Scientist: The target is a HigA family addiction module antitoxin from Asticcacaulis currens: MERDSAPPIAIAIPGEILLEEFLKPMNIAVEALADQIGHDQCLIDGFIKGQHRLEPDVLISIDRALGLSDGYWSNVQAQHDNHMAKTRSE

The starting nanobody, numbered sequentially, is: QVQLQESGGGLVQPGGSLRLSCAASGDLSGVTIMGWYRQAPGHQRELVAVKLSEDSTIYTESVKGRFTISRDNARKMVYLQMNSLKPEDTAVYYCNAAIFRISGPYVRSDSYWGQGTQVTVSS

In silico complex, binder last:
């Protein structure tokens, strides 16, 4: 399948997708995004590094800041959680 | 593919104003984010302003209050109104379009750049 030739987002750490596919290509600092959405840079850095999840209201604020549909980041986070659960049950 | 055409650059005295325009054409399907970047000789290209969404705009600190980005989605245009220009604003200004093609949790991103337009603020 054509999808199998590229790494699926669902396997990547959700915050890594935010950094590598959104912030870096636009040359936007994490601090600038955090300021735009009214949250602490350390909170967003931790999400990027895979150190913790974000609450739904924070995820929605990122969706809206980037012009994405509400729930995009929640779906990315949930898909990663499901992937991790499957690899544990192996 | 996407093509970007900048216009509106020129020579201006300190304190003056310019309005840059950027027209986008081609396949703009997906989530499209447009912005302005600049590069002065001997410096890296830097973000000036990006219109992330209708309610979300980021400016570099040195231009806040002086520059305004706006976007016309129907005409596929982005503008940069530059007021109170200073010699340190002298640079080549580039329009950028980042296009995110999203399918469920999958994303493919592409970035497109214009040729640049020179802005010179002479003392």
């Amino acid at each position: 399948m054509e999808r199998d030739s590229a790494p699926p987002i669902a396997i990547a750490i959700p915050g890594e997708i935010l950094l590598e596919e959104f912030l870096k290509p636009m040359n936007i600092a994490v601090e600038a995004l955090a300021d735009q959405i009214g949250h602490d840079q350390c909170l967003i850095d931790g999400f990027i590094k895979g150190q913790h999840r974000l609450e739904p209201d924070v995820l929605i604020s990122i969706d809206r800041a980037l012009g994405l549909s509400d729930g995009y980041w929640s779906n990315v986070q949930a898909q990663h959680d499901n992937h991790m659960a499957k690899t544990r049950s192996e | 593919q996407v093509q970007l055409q900048e216009s509106g650059g020129g020579l201006v005295q300190p304190g003056g104003s310019l309005r840059l325009s950027c027209a986008a054409s081609g396949d703009l399907s997906g989530v499209t984010i447009m912005g302005w970047y600049r590069q002065a000789p001997g410096h890296q290209r830097e973000l000036v302003a990006v219109k992330l969404s209708e309610d979300s705009t980021i400016y570099t600190e040195s231009v806040k209050g002086r520059f305004t980005i706006s976007r016309d989605n129907a005409r596929k245009m982005v503008y940069l109104q530059m007021n109170s220009l200073k010699p340190e604003d002298t640079a080549v200004y580039y329009c950028n379009a980042a296009i995110f093609r999203i399918s469920g949790p999958y994303v493919r991103s592409d970035s497109y750049w214009g040729q640049g337009t020179q802005v010179t603020v002479s003392s």

All structures and binding effects here are inferred by computation, not observed.

What does Ser109Thr do in the binder's CDR3?

Colleague: Predicted affinity rises. Serine hydrogen-bonds to the target's Glu21. Threonine bonds to that residue's backbone and also packs against target Pro25, plausibly through its extra methyl group. This mutant becomes the working design.

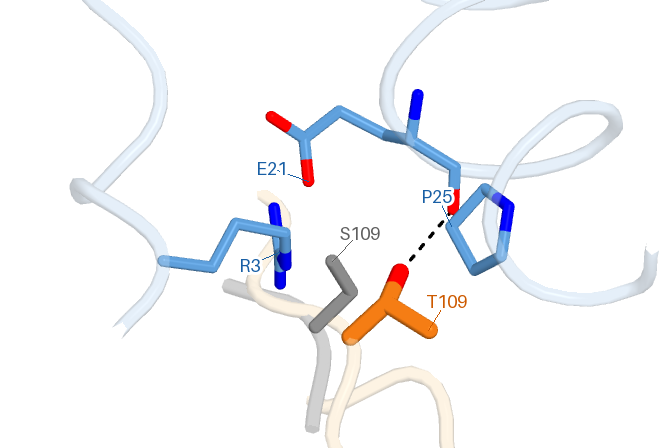
Ser109Thr beside target Arg3, Glu21 and Pro25, with the old side chain gray, the new one orange and target residues blue. Only one of the repeated predictions is pictured each time, with dashes for its possible hydrogen bonds; some don't hold up in repeat predictions, and the text doesn't count them.

Scientist: And Leu52Ile, in CDR2?

Colleague: It is computed to be strongly unfavorable, so leucine stays. Leucine rests against target Met26 and Leu66, whereas the mutant cannot be placed reliably. Isoleucine branches closer to the backbone, which may fit poorly here.

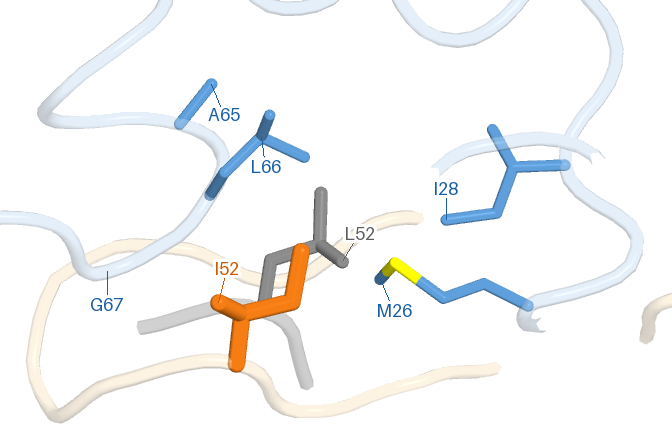
Leu52Ile with target Met26, Ile28, Ala65 and Leu66.

Scientist: What about Ile102Val, Pro105Met and Arg108Tyr together in CDR3?

Colleague: Predicted affinity falls sharply, and all are dropped. Valine keeps isoleucine's contact with target Tyr72, and methionine reaches Val76 as well as Gln79. Arginine only grazes Glu21, and tyrosine finds no lasting partner. These contacts don't explain the loss.

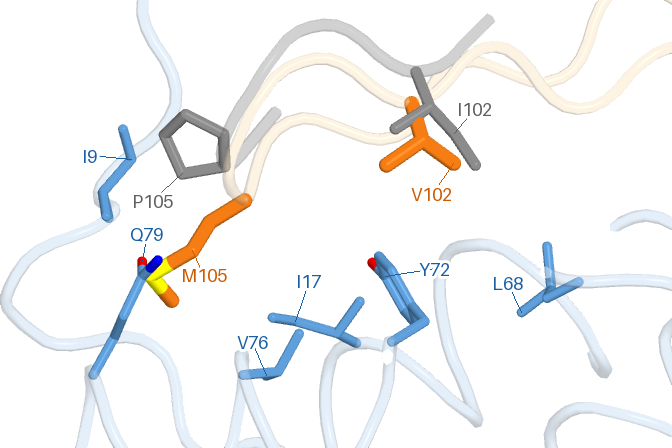
Ile102Val and Pro105Met with target Tyr72, Val76 and Gln79.

Scientist: How does Phe100Ser fare in the same loop?

Colleague: It is predicted to be deleterious and is not kept. Phenylalanine covers target Phe22 and Met26, while serine touches only Phe22. The binder's Val50 and Leu52 also lose hydrophobic contacts. A small polar residue probably leaves this greasy patch underfilled.

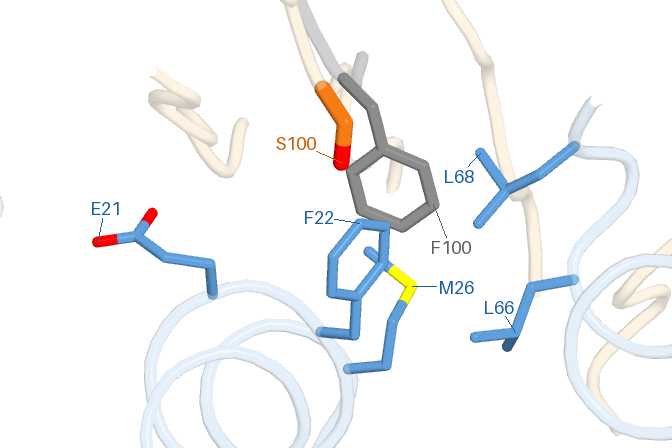
Phe100Ser with target Phe22, Met26, Leu66 and Leu68.

Scientist: Suppose Asp55Thr in CDR2 is combined with Arg108Pro and Ser111Ala in CDR3?

Colleague: That is computed to be highly unfavorable, so the working design stands. The original residues merely brush target Gln36, Glu21 and Pro25, respectively, yet the mutant has no dependable binding geometry. Proline might distort the loop, but no substitution can be singled out.

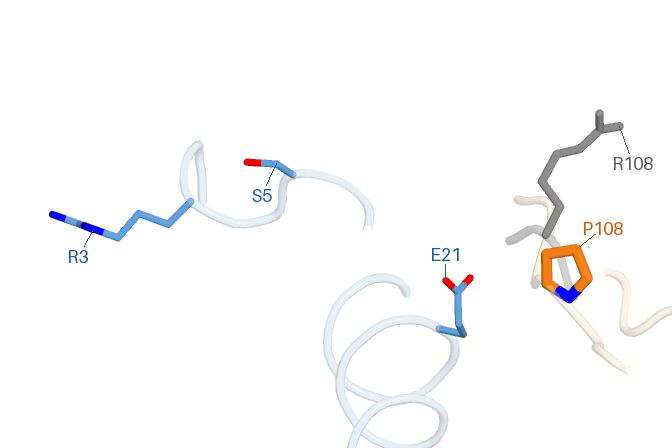
Arg108Pro with target Arg3, Ser5 and Glu21.

Scientist: Back at position 109, what does Thr109Trp do?

Colleague: Predicted affinity falls steeply, and threonine stays. Tryptophan's placement is too uncertain to assign contacts. Since serine and threonine both hydrogen-bond to target Glu21, the site seems to suit a small hydroxyl-bearing residue better than a bulky ring.

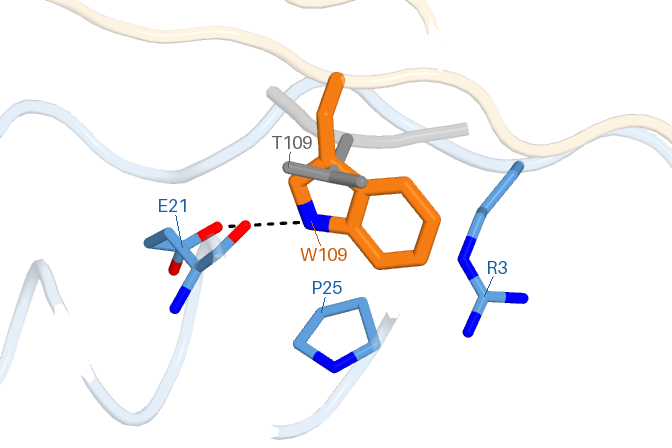
Thr109Trp with target Arg3, Glu21 and Pro25.

Scientist: And Ser56Ala in CDR2?

Colleague: It is predicted to be beneficial and joins the working design. Alanine gives up serine's hydrogen bonds to target Gln36 and the Ala65 backbone but still packs against both residues. The binder's Ser53 now bonds to that backbone instead. Serine's bonds may not have repaid the cost of taking its hydroxyl out of water.

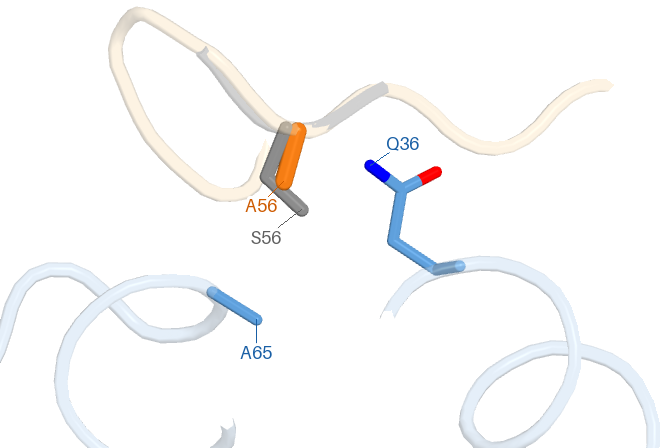
Ser56Ala with target Gln36 and Ala65.

Scientist: What happens with Pro105Val in CDR3?

Colleague: Predicted affinity rises, and valine is carried forward. It preserves proline's backbone hydrogen bond to target Tyr72 and its packing against Val76 and Gln79, while adding Asn75. Broader coverage of this helix may be the benefit. Elsewhere, the binder's Ala98 now touches target Met26, though Thr109 loses a bond to the Glu21 side chain.

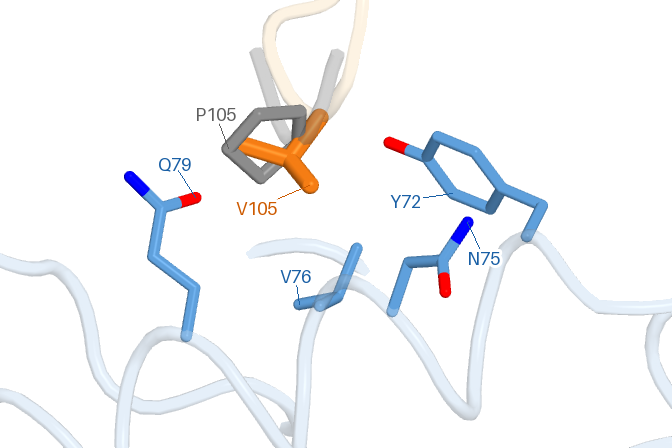
Pro105Val with target Tyr72, Asn75, Val76 and Gln79.

Scientist: How about Val31Lys, Ser53Asn and Phe100Pro, one in each CDR?

Colleague: The combination is predicted to be strongly deleterious and is discarded. Lysine touches target Gly67 where valine touched Leu68, and asparagine keeps serine's bonds to the Arg64 and Ala65 backbones. Proline retains Phe22 but loses Met26, which the binder's Leu52 also releases. That echoes Phe100Ser, although the blame cannot be divided.

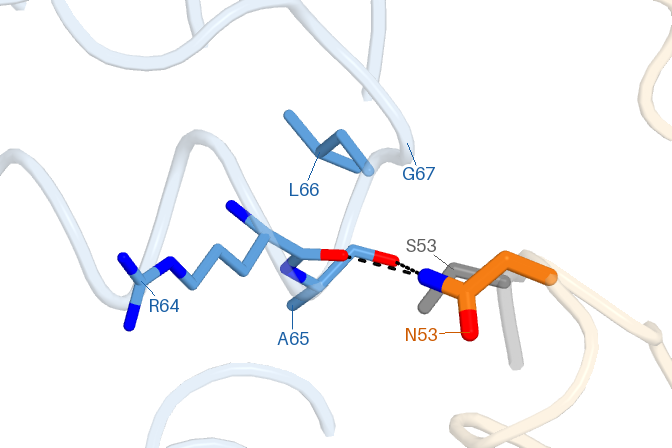
Ser53Asn with target Arg64, Ala65, Leu66 and Gly67.

Scientist: Does Thr57Ser in CDR2 matter?

Colleague: It is predicted to be neutral, and threonine remains. Either residue only skims target Gln36, so the methyl group apparently contributes little.

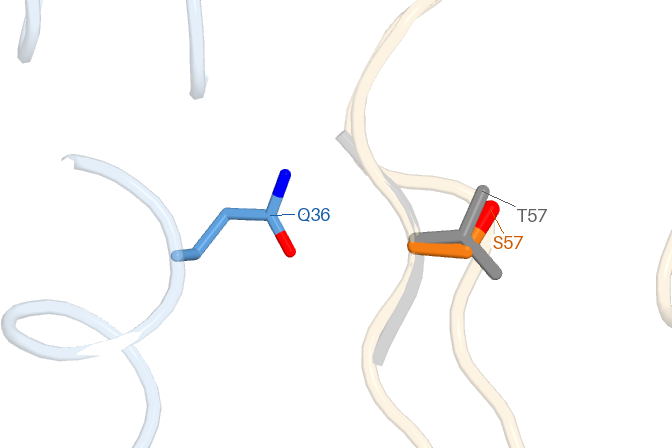
Thr57Ser with target Gln36.

Scientist: And next door, Ile58Thr?

Colleague: Predicted affinity falls a long way, so isoleucine stays. It lies against target Ile28 and Ala32, and the threonine mutant yields no trustworthy arrangement. A shorter, polar side chain is probably a poor match for that nonpolar surface.

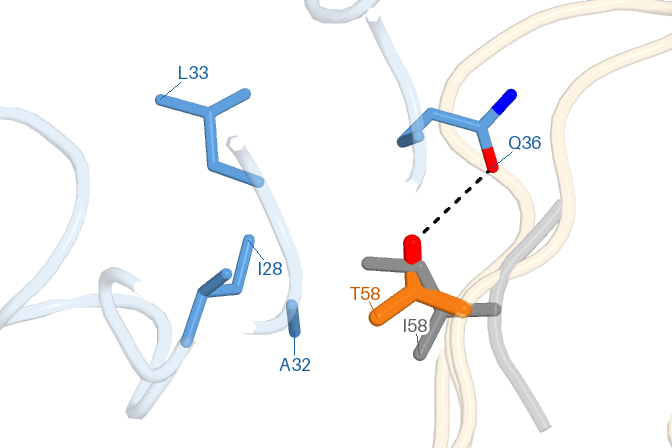
Ile58Thr with target Ile28, Ala32, Leu33 and Gln36.

Scientist: What comes of Thr32Val in CDR1 with Ala98Phe and Phe100Ala in CDR3?

Colleague: Together they are computed to be favorable, and all enter the working design. Position 32 has no steady contact either way. Ala100 keeps target Phe22 but gives up Met26, while Phe98 spans Phe22, Pro25 and Met26, where alanine reached only Met26. The binder's Thr109 trades its Pro25 contact and Glu21 backbone bond for a bond to the Glu21 side chain. The relocated ring may supply the coverage missing from the earlier position 100 mutants, though none of these substitutions is tested alone.

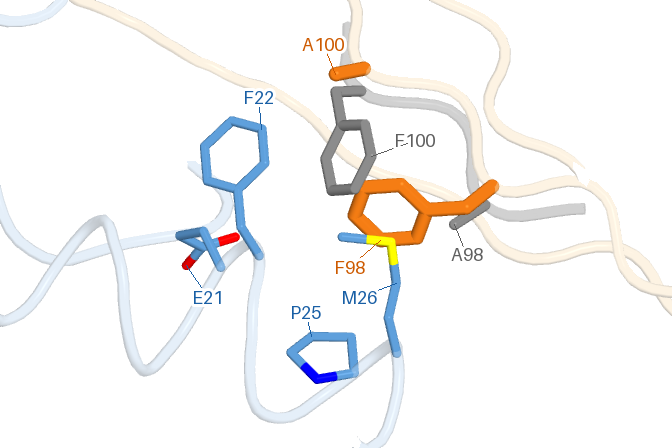
Ala98Phe and Phe100Ala with target Glu21, Phe22, Pro25 and Met26.

Scientist: What about Ser103Arg in CDR3?

Colleague: Predicted affinity is essentially unchanged, and serine is retained. Neither residue holds a contact with the target, so the added charge presumably stays in solvent.

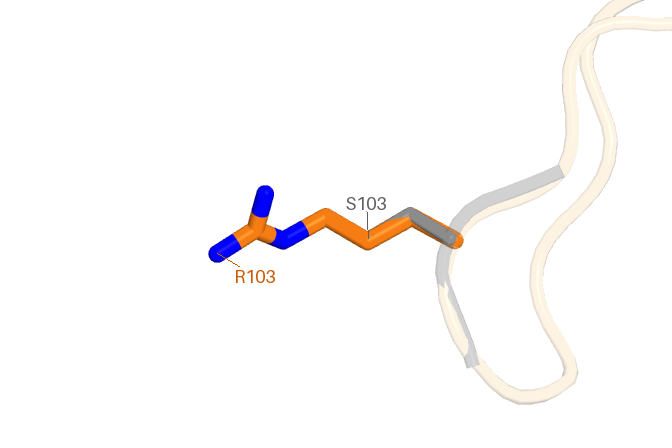
Ser103Arg, with no target residue near enough to draw.

Scientist: And Leu52Phe and Asp55Glu in CDR2, with Ile102Gly in CDR3?

Colleague: This mutant is computed to be very unfavorable and is set aside. Phenylalanine adds target Ala65 and Leu66 to leucine's Met26 and Ile28, but the binder's neighboring Ser53 loses its bonds to the target backbone. Glutamate lacks the hydrogen bond that Asp55's backbone makes to Gln36. Glycine hardly reaches Tyr72, where isoleucine packed against both it and Leu68. Crowding at 52 or a gap at 102 could each contribute.

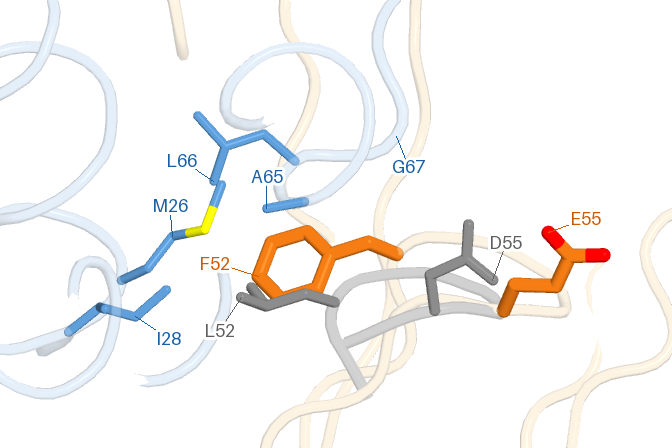
Leu52Phe and Asp55Glu with target Met26, Ile28, Ala65 and Leu66.

Scientist: How does Asp110Ser in CDR3 fare?

Colleague: The change is predicted to be neutral and is not adopted. Neither side chain engages the target consistently, so this negative charge seems to matter little.

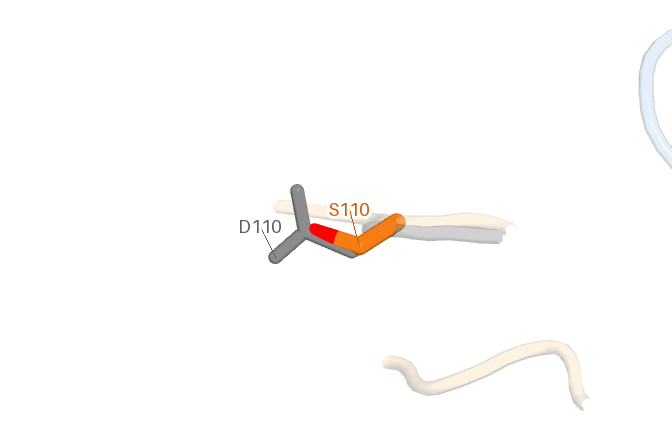
Asp110Ser, with no target residue near enough to draw.

Scientist: And Val31Arg in CDR1?

Colleague: Predicted affinity holds about level, so valine stays. Arginine keeps the contact with target Leu68, touches Gly67 and hydrogen-bonds to the Leu66 and Gly67 backbones. The cost of immobilizing a long, charged side chain may cancel those gains.

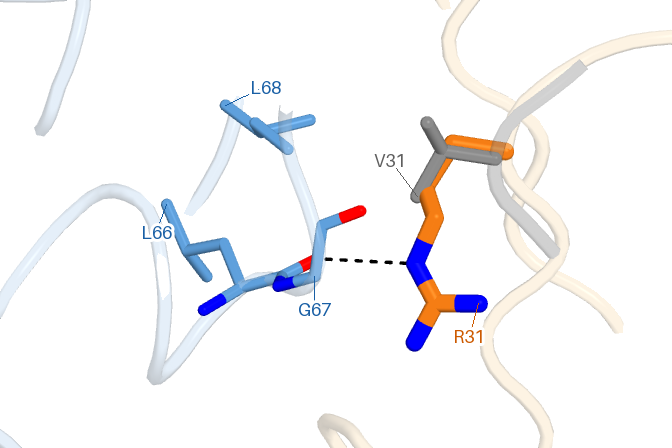
Val31Arg with target Leu66, Gly67 and Leu68.

Scientist: Which design comes out best overall?

Colleague: The one carrying Thr32Val, Ser56Ala, Ala98Phe, Phe100Ala, Pro105Val and Ser109Thr. Its predicted affinity is far above the starting nanobody's, and its interface is modelled with confidence.

Its sequence is: QVQLQESGGGLVQPGGSLRLSCAASGDLSGVVIMGWYRQAPGHQRELVAVKLSEDATIYTESVKGRFTISRDNARKMVYLQMNSLKPEDTAVYYCNAFIARISGVYVRTDSYWGQGTQVTVSS

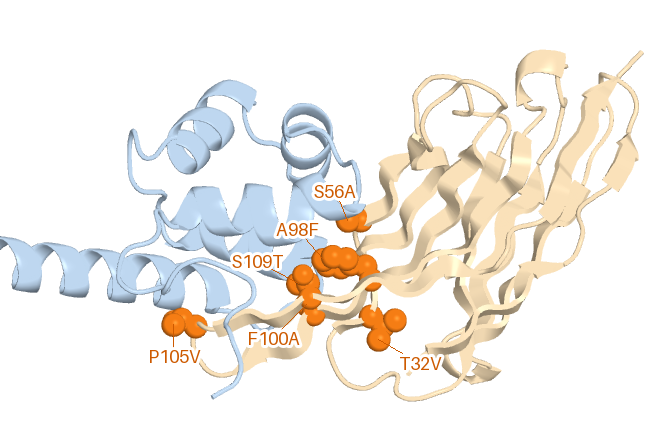
The final complex, with the target pale blue, the binder pale orange and side chains that differ from the start as orange spheres.

Scientist: So what does this target want from a binder?

Colleague: The predictions favor hydrophobic cover over target Phe22, Pro25 and Met26. The binder supplies it with Phe98 beside a small Ala100, supported at Met26 by Ile33, Leu52 and framework Tyr37, which also hydrogen-bonds to its backbone. They also favor aliphatic side chains around that patch: binder Val50 and Ile58 against target Ile28, Ala56 against Gln36 and Ala65, Ile102 against Leu68 and Tyr72, and Val105 along the helix from Tyr72 to Gln79.

Small hydroxyl-bearing residues provide polar anchors, with binder Ser53 bonding to the backbone of target Arg64 and Ala65, and Thr109 to Glu21. Binder positions 31, 57, 103 and 110 tolerate the single substitutions tried, without gain.

The predictions argue against isoleucine at 52, threonine at 58, tryptophan at 109, and shrinking Phe100 without another ring to cover target Met26. Extra hydrogen bonds alone do not guarantee higher predicted affinity.